The binder covers a mostly helical surface of a bacterial NYN domain-containing protein, where exposed hydrophobic side chains lie among charged and polar ones. It is a 73-residue minibinder that meets this surface with its strands and loops.

Target sequence: MLNKENNFAFIDAQNVYKGVKRDLGWSIDWFRFRVYLNHKYRVTQAYLFIGFIPEHNDIYDELQKAGFILKFKPVLPNGNDGVKGNVDADLVLQAMVDYQKYDKAILVTSDGDFYSLARHLYNNKKLLAVLSPHRKTCSSLLRKSARDKMAYLDTLKEKLAKRV

Starting binder: MSLKDAKAAIRILKKLIRENPGSSLKVLFDEEFGGLYFIYVAAKRPKSKPKKLYKVSSFEEFMDVYENEVLKQ

In silico complex, binder last:
């Protein structure tokens, strides 16, 4: 059995996918990202939090087959398309429910709403990294909370981008 | 792990998915990452169960994982 670190990743999927597309111009290969998280950060469980995805279930199957645990909240068809805060709460809840199960956490987001989670994990020596698409578009509050644990995806195109 | 050994391991995994319709395989070999990474999902594996990412650094290690874990899914 492993005596090595047992780390979990908590990923704000749409924030990071859209951030990489918008700011860096490429699309993440999710399996390559899953491998990177294991190789670089010893991630054994990777949660992918998704606020809304089209009804094509093959996207969900592909993400699960790429080694992610999907957490999502369906959007009501004729109700509220403002489910922004709910993905944030689900991520934070999972990180705290699993707190005793992981050695350290990797947060994957640029959203400042995660500043308190990042700071809590940092202060308790349970924050390994916060991965964000691009420094310039990353929340300054998040950067200040994660301090030296900030890391960016902008130099990782060759490792992480979908192959043409 | 050598490219030759990685190709041999991948060939075994591809035979497994051909013989098991509905199963799936994700595989990556990269010398920079130091080995072969793969996820095999059996056709009837519950969707709620996490998929295990395997990393093997030699053909001997691959065969051990293959026989003791992959084939038992």

All structures and outcomes here are computational predictions, with no experimental check behind them.

At the start, binder Lys26, Leu28, Phe33, Tyr37, Ile39 and Leu53 gather around target Phe31 and Val35. Each mutant is built on the best design so far, the incumbent, and judged against it. Mutations always refer to the binder.

## Mutant 1: p.Glu32Leu

The p.Glu32Leu mutant, set against the starting design, is predicted to be a far weaker binder. Glu32 sits in a binder loop and forms a salt bridge with target Lys159. Leucine offers neither a charge nor a hydrogen-bonding group, which may suit this polar spot poorly. The mutant has no reliable docked structure, so its contacts cannot be read.

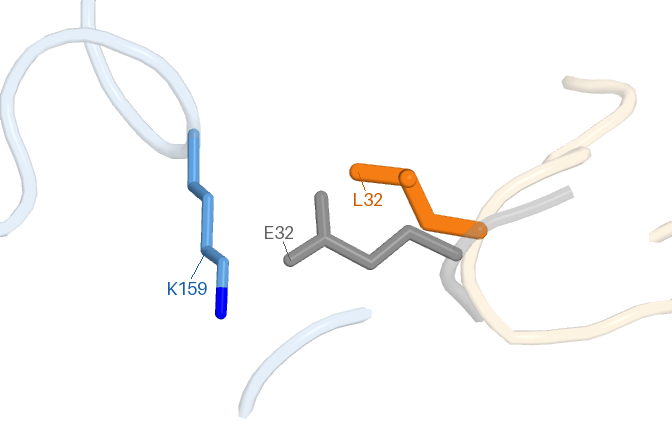
Binder p.Glu32Leu beside target Lys159, with the old side chain in gray, the new one in orange and the target in blue. These views use one predicted model apiece and draw its polar contacts as dashes; a bond that most other predictions lack is treated as absent in the text.

## Mutant 2: p.Lys26Phe and p.Ile39Val

Combining p.Lys26Phe with p.Ile39Val is predicted to reduce affinity sharply compared with the incumbent. Lys26, on the binder's first strand, lies against target Phe31 and pairs with target Glu62. Ile39, on its second strand, touches target Phe31 and Ala66. The mutations remove a charge and shorten a hydrophobic side chain, but with no dependable placement of the binder, either could be responsible.

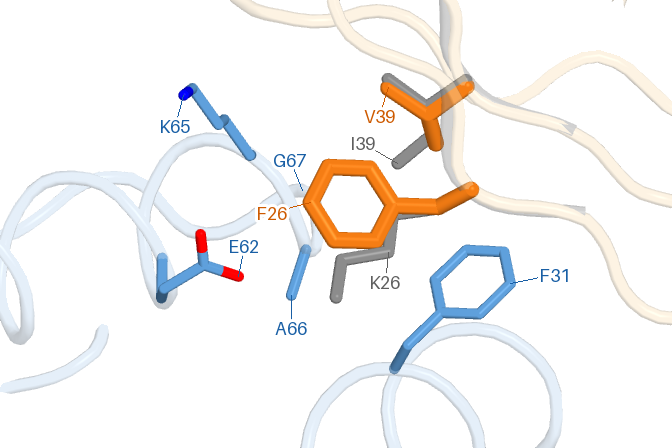
Binder p.Lys26Phe and p.Ile39Val overlaid on the earlier pose, near target Phe31, Glu62 and Ala66.

## Mutant 3: p.Leu28Ala

The computed effect of p.Leu28Ala on binding is severely detrimental. Leu28 projects from the binder's first strand onto target Val35, while the alanine version cannot be placed with confidence. A lone methyl group probably falls short of the hydrophobic surface that leucine covers.

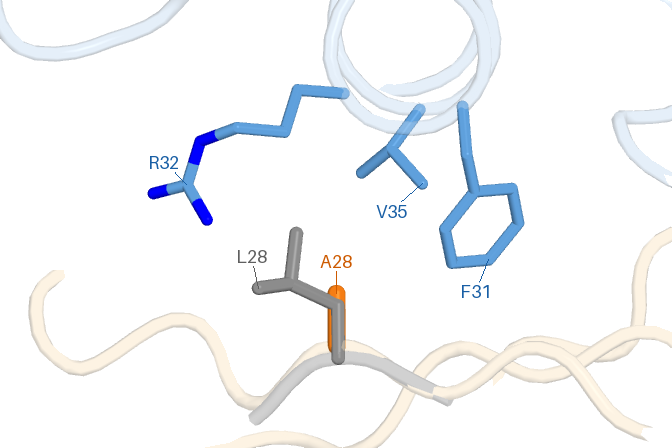
Binder p.Leu28Ala overlaid on the earlier pose, with target Phe31, Arg32 and Val35.

## Mutant 4: p.Lys26His and p.Asp30Val

Introduced together, p.Lys26His and p.Asp30Val greatly impair predicted binding. Histidine is shorter than lysine and mostly neutral, so it is unlikely to keep the salt bridge to target Glu62. Binder Asp30 only grazes target Arg32, though valine there might alter the loop's shape. No trustworthy complex emerges to separate these possibilities.

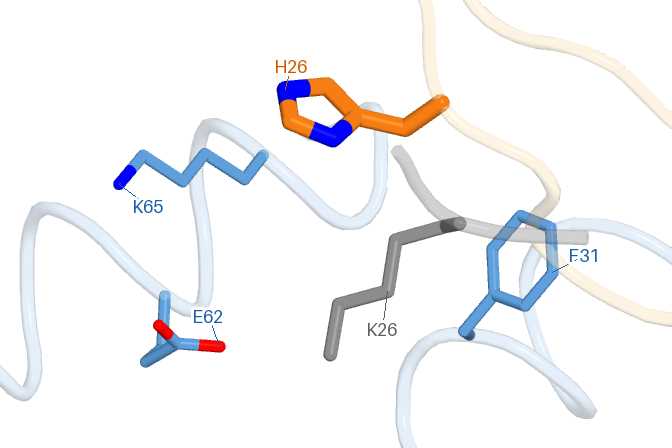
Binder p.Lys26His overlaid on the earlier pose, with target Phe31, Glu62 and Lys65.

## Mutant 5: p.Leu28Asp and p.Ile39Tyr

Applied to this binder, p.Leu28Asp and p.Ile39Tyr are predicted to be highly detrimental to binding. One puts a carboxylate where leucine meets target Val35, and the other puts a large ring where isoleucine fits against target Phe31 and Ala66. Charge burial and crowding are both plausible costs, although the docking is too uncertain to show either.

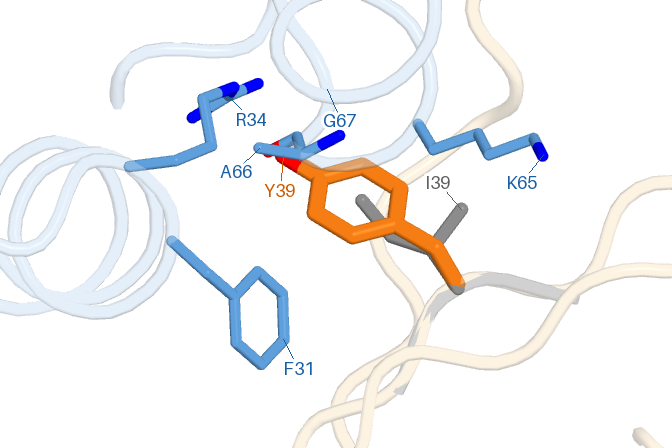
Binder p.Ile39Tyr overlaid on the earlier pose, near target Phe31, Arg34 and Ala66.

## Mutant 6: p.Ala8Lys and p.Lys26Asn

The mutant carrying p.Ala8Lys and p.Lys26Asn is modelled as a far stronger binder than the incumbent and replaces it, so both mutations carry forward. Binder Asn26 keeps the contact with target Phe31 and trades the Glu62 salt bridge for a hydrogen bond to the backbone of target Lys65. A short amide bonded to backbone may fix the strand more precisely than a flexible lysine does.

Position 8, in the binder's first helix, makes no consistent target contact before or after. That makes Asn26 the likelier contributor, but neither mutation is tested alone.

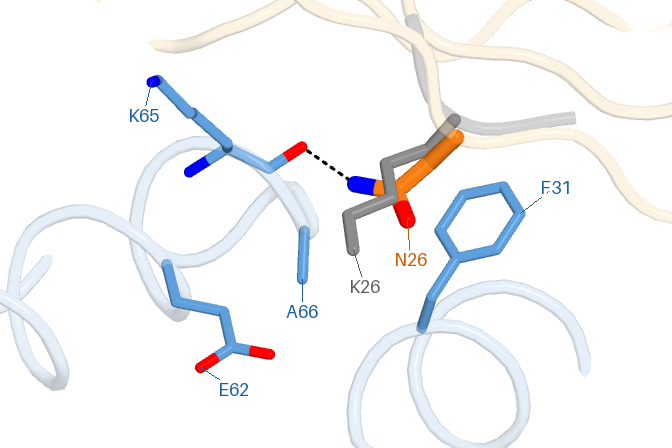
Binder p.Lys26Asn with target Phe31, Glu62, Lys65 and Ala66.

## Mutant 7: p.Glu67Lys

Compared with the new incumbent, p.Glu67Lys is predicted to reduce affinity. This position lies in the binder's second helix, and neither side chain engages the target steadily. The contacts do not explain the loss.

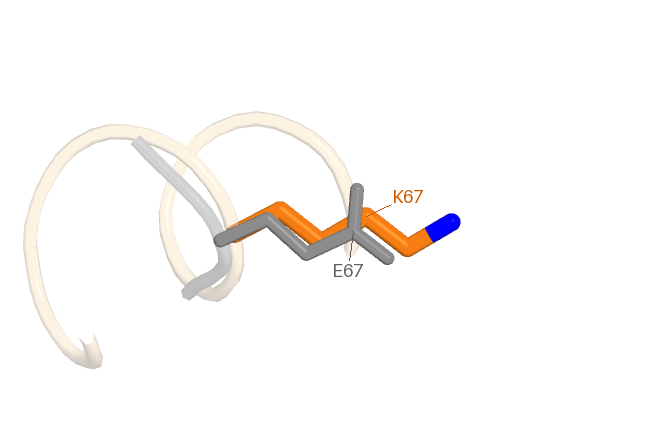
Binder p.Glu67Lys, with no target residue near enough to draw.

## Mutant 8: p.Ile39Val

The modelled effect of p.Ile39Val alone on binding is unfavorable. Isoleucine reaches target Phe31 and Ala66, whereas valine, one carbon smaller, rests against target Lys65. Binder Lys51 picks up a contact with target Gln64, but that apparently fails to make up for the lost hydrophobic fit.

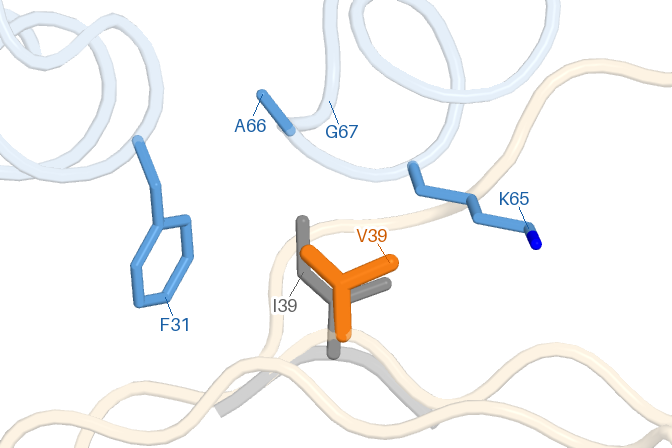
Binder p.Ile39Val with target Phe31, Lys65, Ala66 and Gly67.

## Mutant 9: p.Leu28Val and p.Glu32Asp

When introduced into the incumbent, p.Leu28Val and p.Glu32Asp badly impair computed binding. Both keep their chemical class while losing reach. Binder Leu28 contacts target Val35, and binder Glu32 by now only brushes target His39 and Lys159. Shortening the leucine is thus the more obvious suspect, but the mutations come together and give no credible docked arrangement.

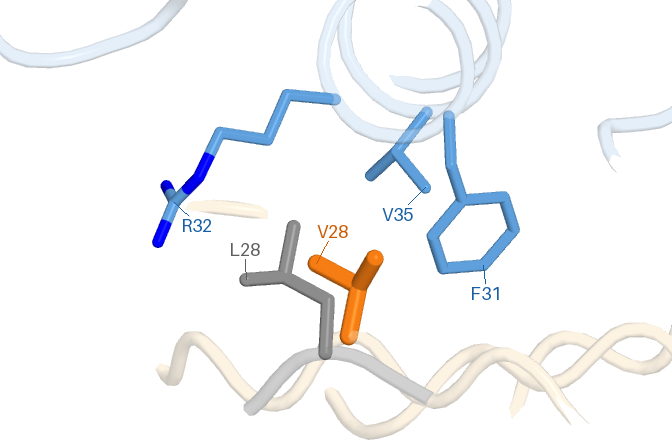
Binder p.Leu28Val overlaid on the earlier pose, with target Phe31, Arg32 and Val35.

## Mutant 10: p.Tyr37Phe

In this binder, p.Tyr37Phe is predicted to be detrimental to binding. Tyr37, on the binder's second strand, leans on target Val35 and hydrogen bonds to target His39. Phenylalanine keeps the Val35 contact and loses the bond. Since the two residues differ only by a hydroxyl, that bond probably accounts for the difference.

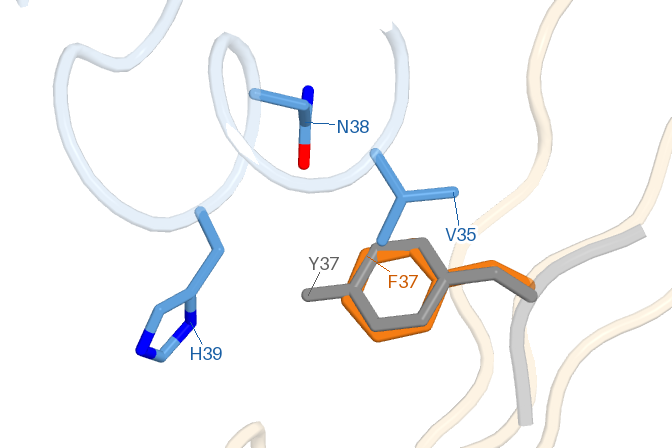
Binder p.Tyr37Phe with target Val35, Asn38 and His39.

## Mutant 11: p.Leu28Asp and p.Leu53Phe

The p.Leu28Asp and p.Leu53Phe mutant, set against the incumbent, is expected to be a much weaker binder. Leu53, in a binder loop, nestles among target Phe31, Arg34, Val35 and Asn38, and its replacement has no reliably modelled contacts. Aspartate facing target Val35 could be enough to cause the loss, so this says little about phenylalanine at binder position 53.

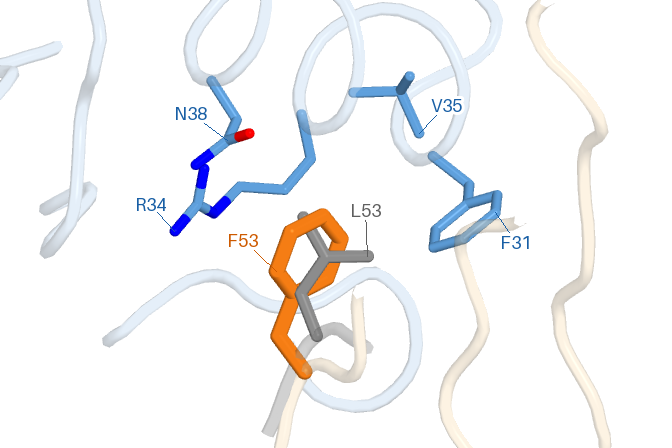
Binder p.Leu53Phe with target Phe31, Arg34, Val35 and Asn38.

## Mutant 12: p.Glu32Tyr

Relative to the incumbent, p.Glu32Tyr is predicted to enhance affinity, and it is carried forward. Where glutamate skims target His39 and Lys159, tyrosine lies against both and against target Tyr36. Nearby, binder Asp30 gains a salt bridge with target Arg32, and binder Phe33 also reaches target Tyr36.

A flat ring with a polar tip may suit these aromatic and charged neighbors in a way leucine does not, though leucine was tried in a different background.

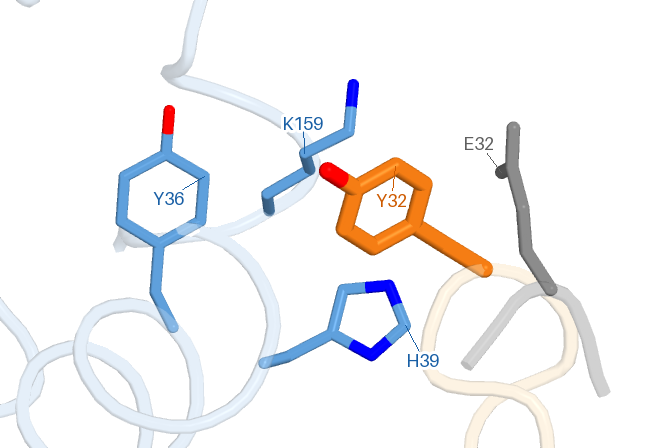
Binder p.Glu32Tyr with target Tyr36, His39 and Lys159.

## Mutant 13: p.Leu28Ala and p.Arg45Leu

The joint effect of p.Leu28Ala and p.Arg45Leu on predicted binding is detrimental. Binder Leu28 now spans target Phe31, Arg32 and Val35, of which alanine retains only Phe31. Binder loop position 45 has no lasting target contact with either side chain. Lost packing at position 28 would agree with mutant 3, although the drop is smaller here and the second mutation may play a part.

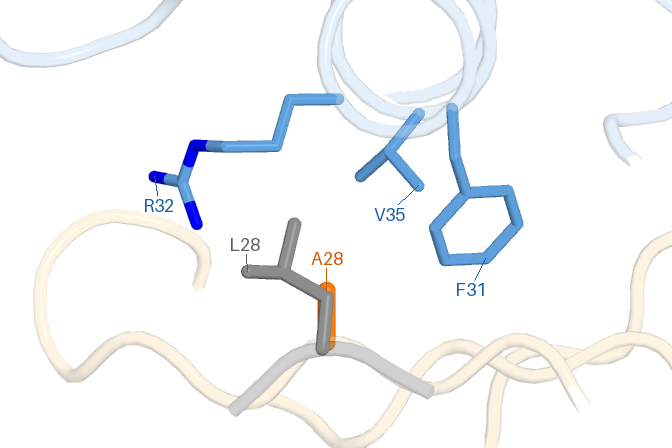
Binder p.Leu28Ala with target Phe31, Arg32 and Val35.

## Mutant 14: p.Tyr37Arg

Placed in the incumbent, p.Tyr37Arg severely impairs modelled binding. It removes both the ring against target Val35 and the hydroxyl bonded to target His39, and the binder's position becomes uncertain. The milder loss with phenylalanine suggests that the ring matters in its own right and that a flexible cation is a poor substitute.

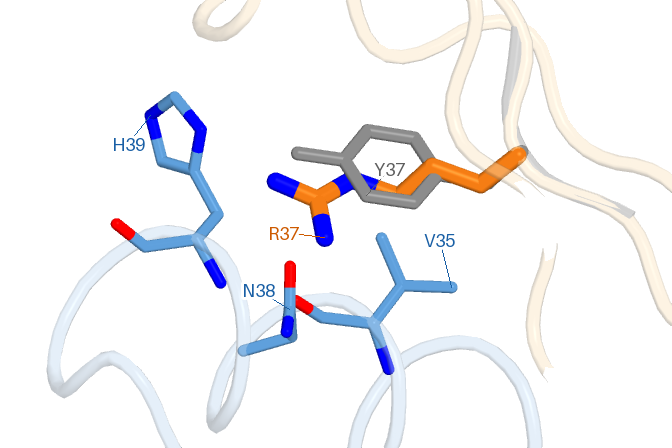
Binder p.Tyr37Arg overlaid on the earlier pose, with target Val35, Asn38 and His39.

## Mutant 15: p.Lys51Tyr

Applied to the incumbent, p.Lys51Tyr is predicted to benefit binding, and it is kept. This binder loop residue contacts target Gln64 and Lys65 both before and after. With the partners unchanged, the gain might come from the ring's broader surface or from removing a positive charge beside target Lys65.

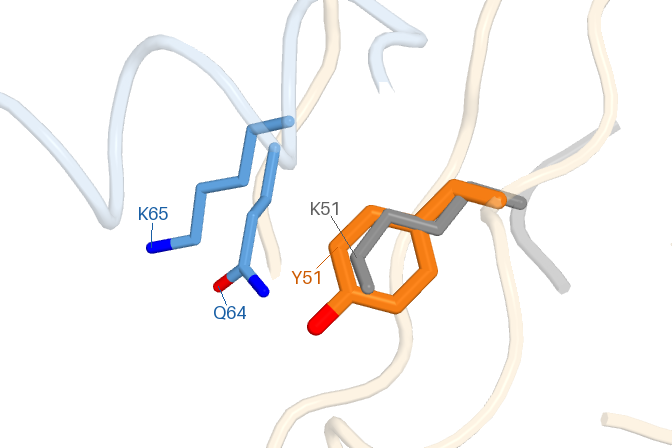
Binder p.Lys51Tyr with target Gln64 and Lys65.

## Mutant 16: p.Tyr51Gln

The p.Tyr51Gln mutant is predicted to bind about as well as the incumbent, which stays in place with Tyr51. Glutamine makes only glancing contact with target Gln64, Lys65 and Gly67. Elsewhere, binder Tyr32 leaves target Tyr36 and His39 for Glu158, and binder Phe33 gains target Lys159. Two dissimilar neutral residues faring alike hints that losing the lysine matters more than adding the ring, though those other shifts blur the comparison.

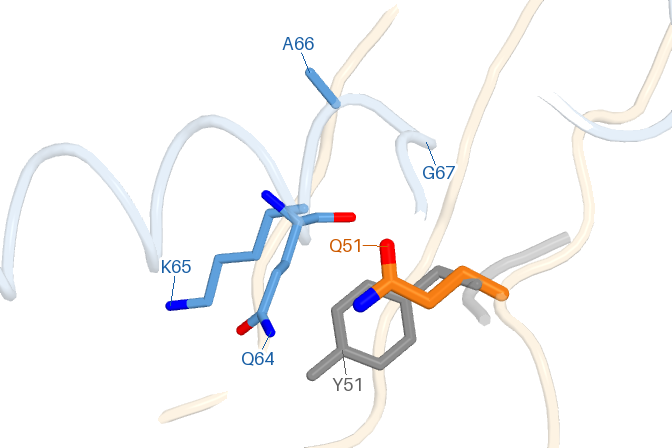
Binder p.Tyr51Gln with target Gln64, Lys65, Ala66 and Gly67.

## Mutant 17: p.Val27Ala and p.Phe38Tyr

Together, p.Val27Ala and p.Phe38Tyr are predicted to reduce affinity far below the incumbent's. The original residues, on the binder's first and second strands, have only marginal contact with target Phe31, and the mutant finds no convincing position. Direct contacts do not explain so large a loss; the binder's own packing may be disturbed.

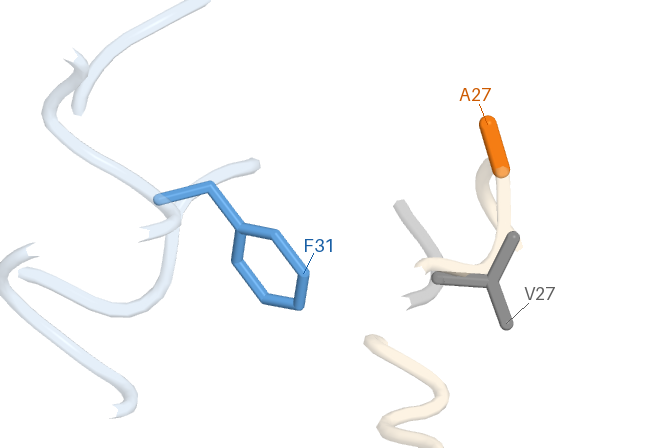
Binder p.Val27Ala overlaid on the earlier pose, beside target Phe31.

## Mutant 18: p.Ile39Ala

The computed effect of p.Ile39Ala on binding is strongly detrimental. Isoleucine's packing against target Phe31 and Ala66 gives way to faint contact with Phe31 and Lys65. Binder Lys47 loses its salt bridge to target Asp61, and binder Pro50 leaves target Ile69, while binder Asp30 gains a bridge to target Arg163. Read alongside valine, this suggests that the cost grows as the side chain shrinks.

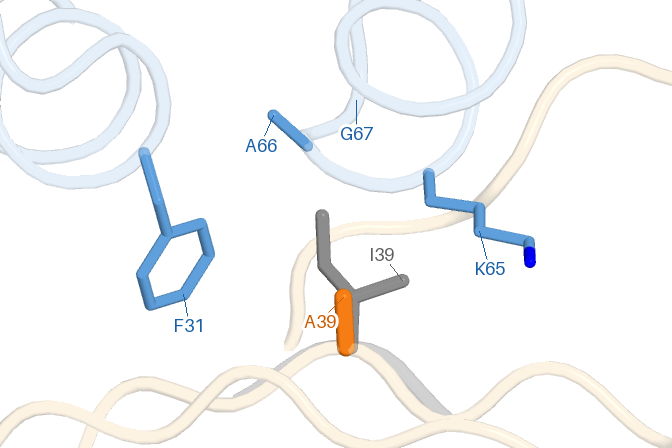
Binder p.Ile39Ala with target Phe31, Lys65, Ala66 and Gly67.

## Mutant 19: p.Asn26Leu and p.Phe38Trp

Introduced as a pair, p.Asn26Leu and p.Phe38Trp greatly impair predicted binding. Binder Asn26 touches target Phe31 and bonds to the backbone of target Lys65, a bond that leucine's side chain cannot make. Tryptophan adds bulk at a binder position that hardly reaches target Phe31. Either could do harm, and the complex is too uncertain to tell which.

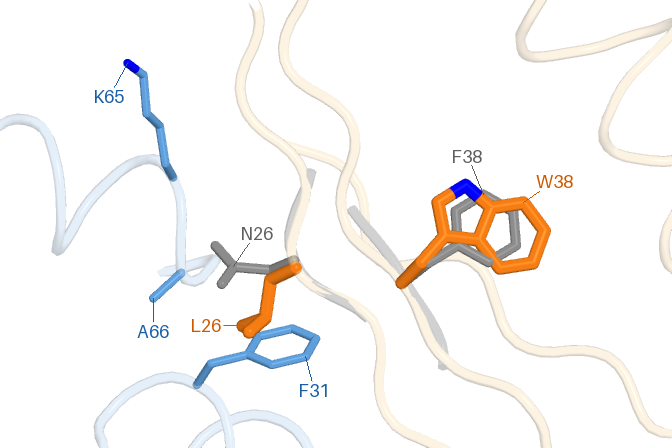
Binder p.Asn26Leu and p.Phe38Trp overlaid on the earlier pose, with target Phe31, Lys65 and Ala66.

## What the predictions favor

The best design overall is mutant 15, which carries p.Ala8Lys, p.Lys26Asn, p.Glu32Tyr and p.Lys51Tyr. It is predicted to bind far better than the start, with a confidently modelled interface.

Final binder: MSLKDAKKAIRILKKLIRENPGSSLNVLFDEYFGGLYFIYVAAKRPKSKPYKLYKVSSFEEFMDVYENEVLKQ

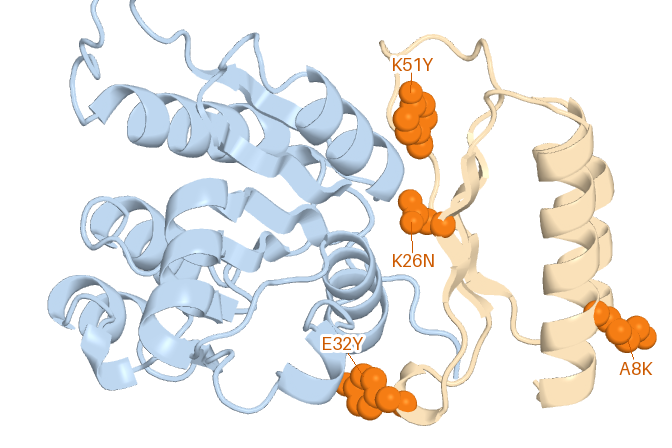
The final complex, with the target in pale blue, the binder in pale orange and side chains that differ from the start as orange spheres.

The predictions favor full hydrophobic coverage of target Phe31 and Val35, supplied by binder Leu28, Ile39 and Leu53, with Phe33 alongside. The evidence is firmest for Leu28 and Ile39, since Leu53 changes only in a pair and Phe33 never does. Beside that patch they favor side chains that both pack and hydrogen bond: binder Tyr37 to target His39 and, though never isolated, binder Asn26 to the backbone of target Lys65.

In the binder's loops, they favor tyrosine at position 32, against target Tyr36, His39 and Lys159, and a neutral residue such as tyrosine or glutamine at position 51. They argue against shortening binder positions 28 or 39, placing leucine at 32, or taking the hydroxyl or ring from 37. Paired mutations also caution against a charge at 28, a ring or leucine at 26, and changes to binder Val27 and Phe38, even though those two scarcely meet the target.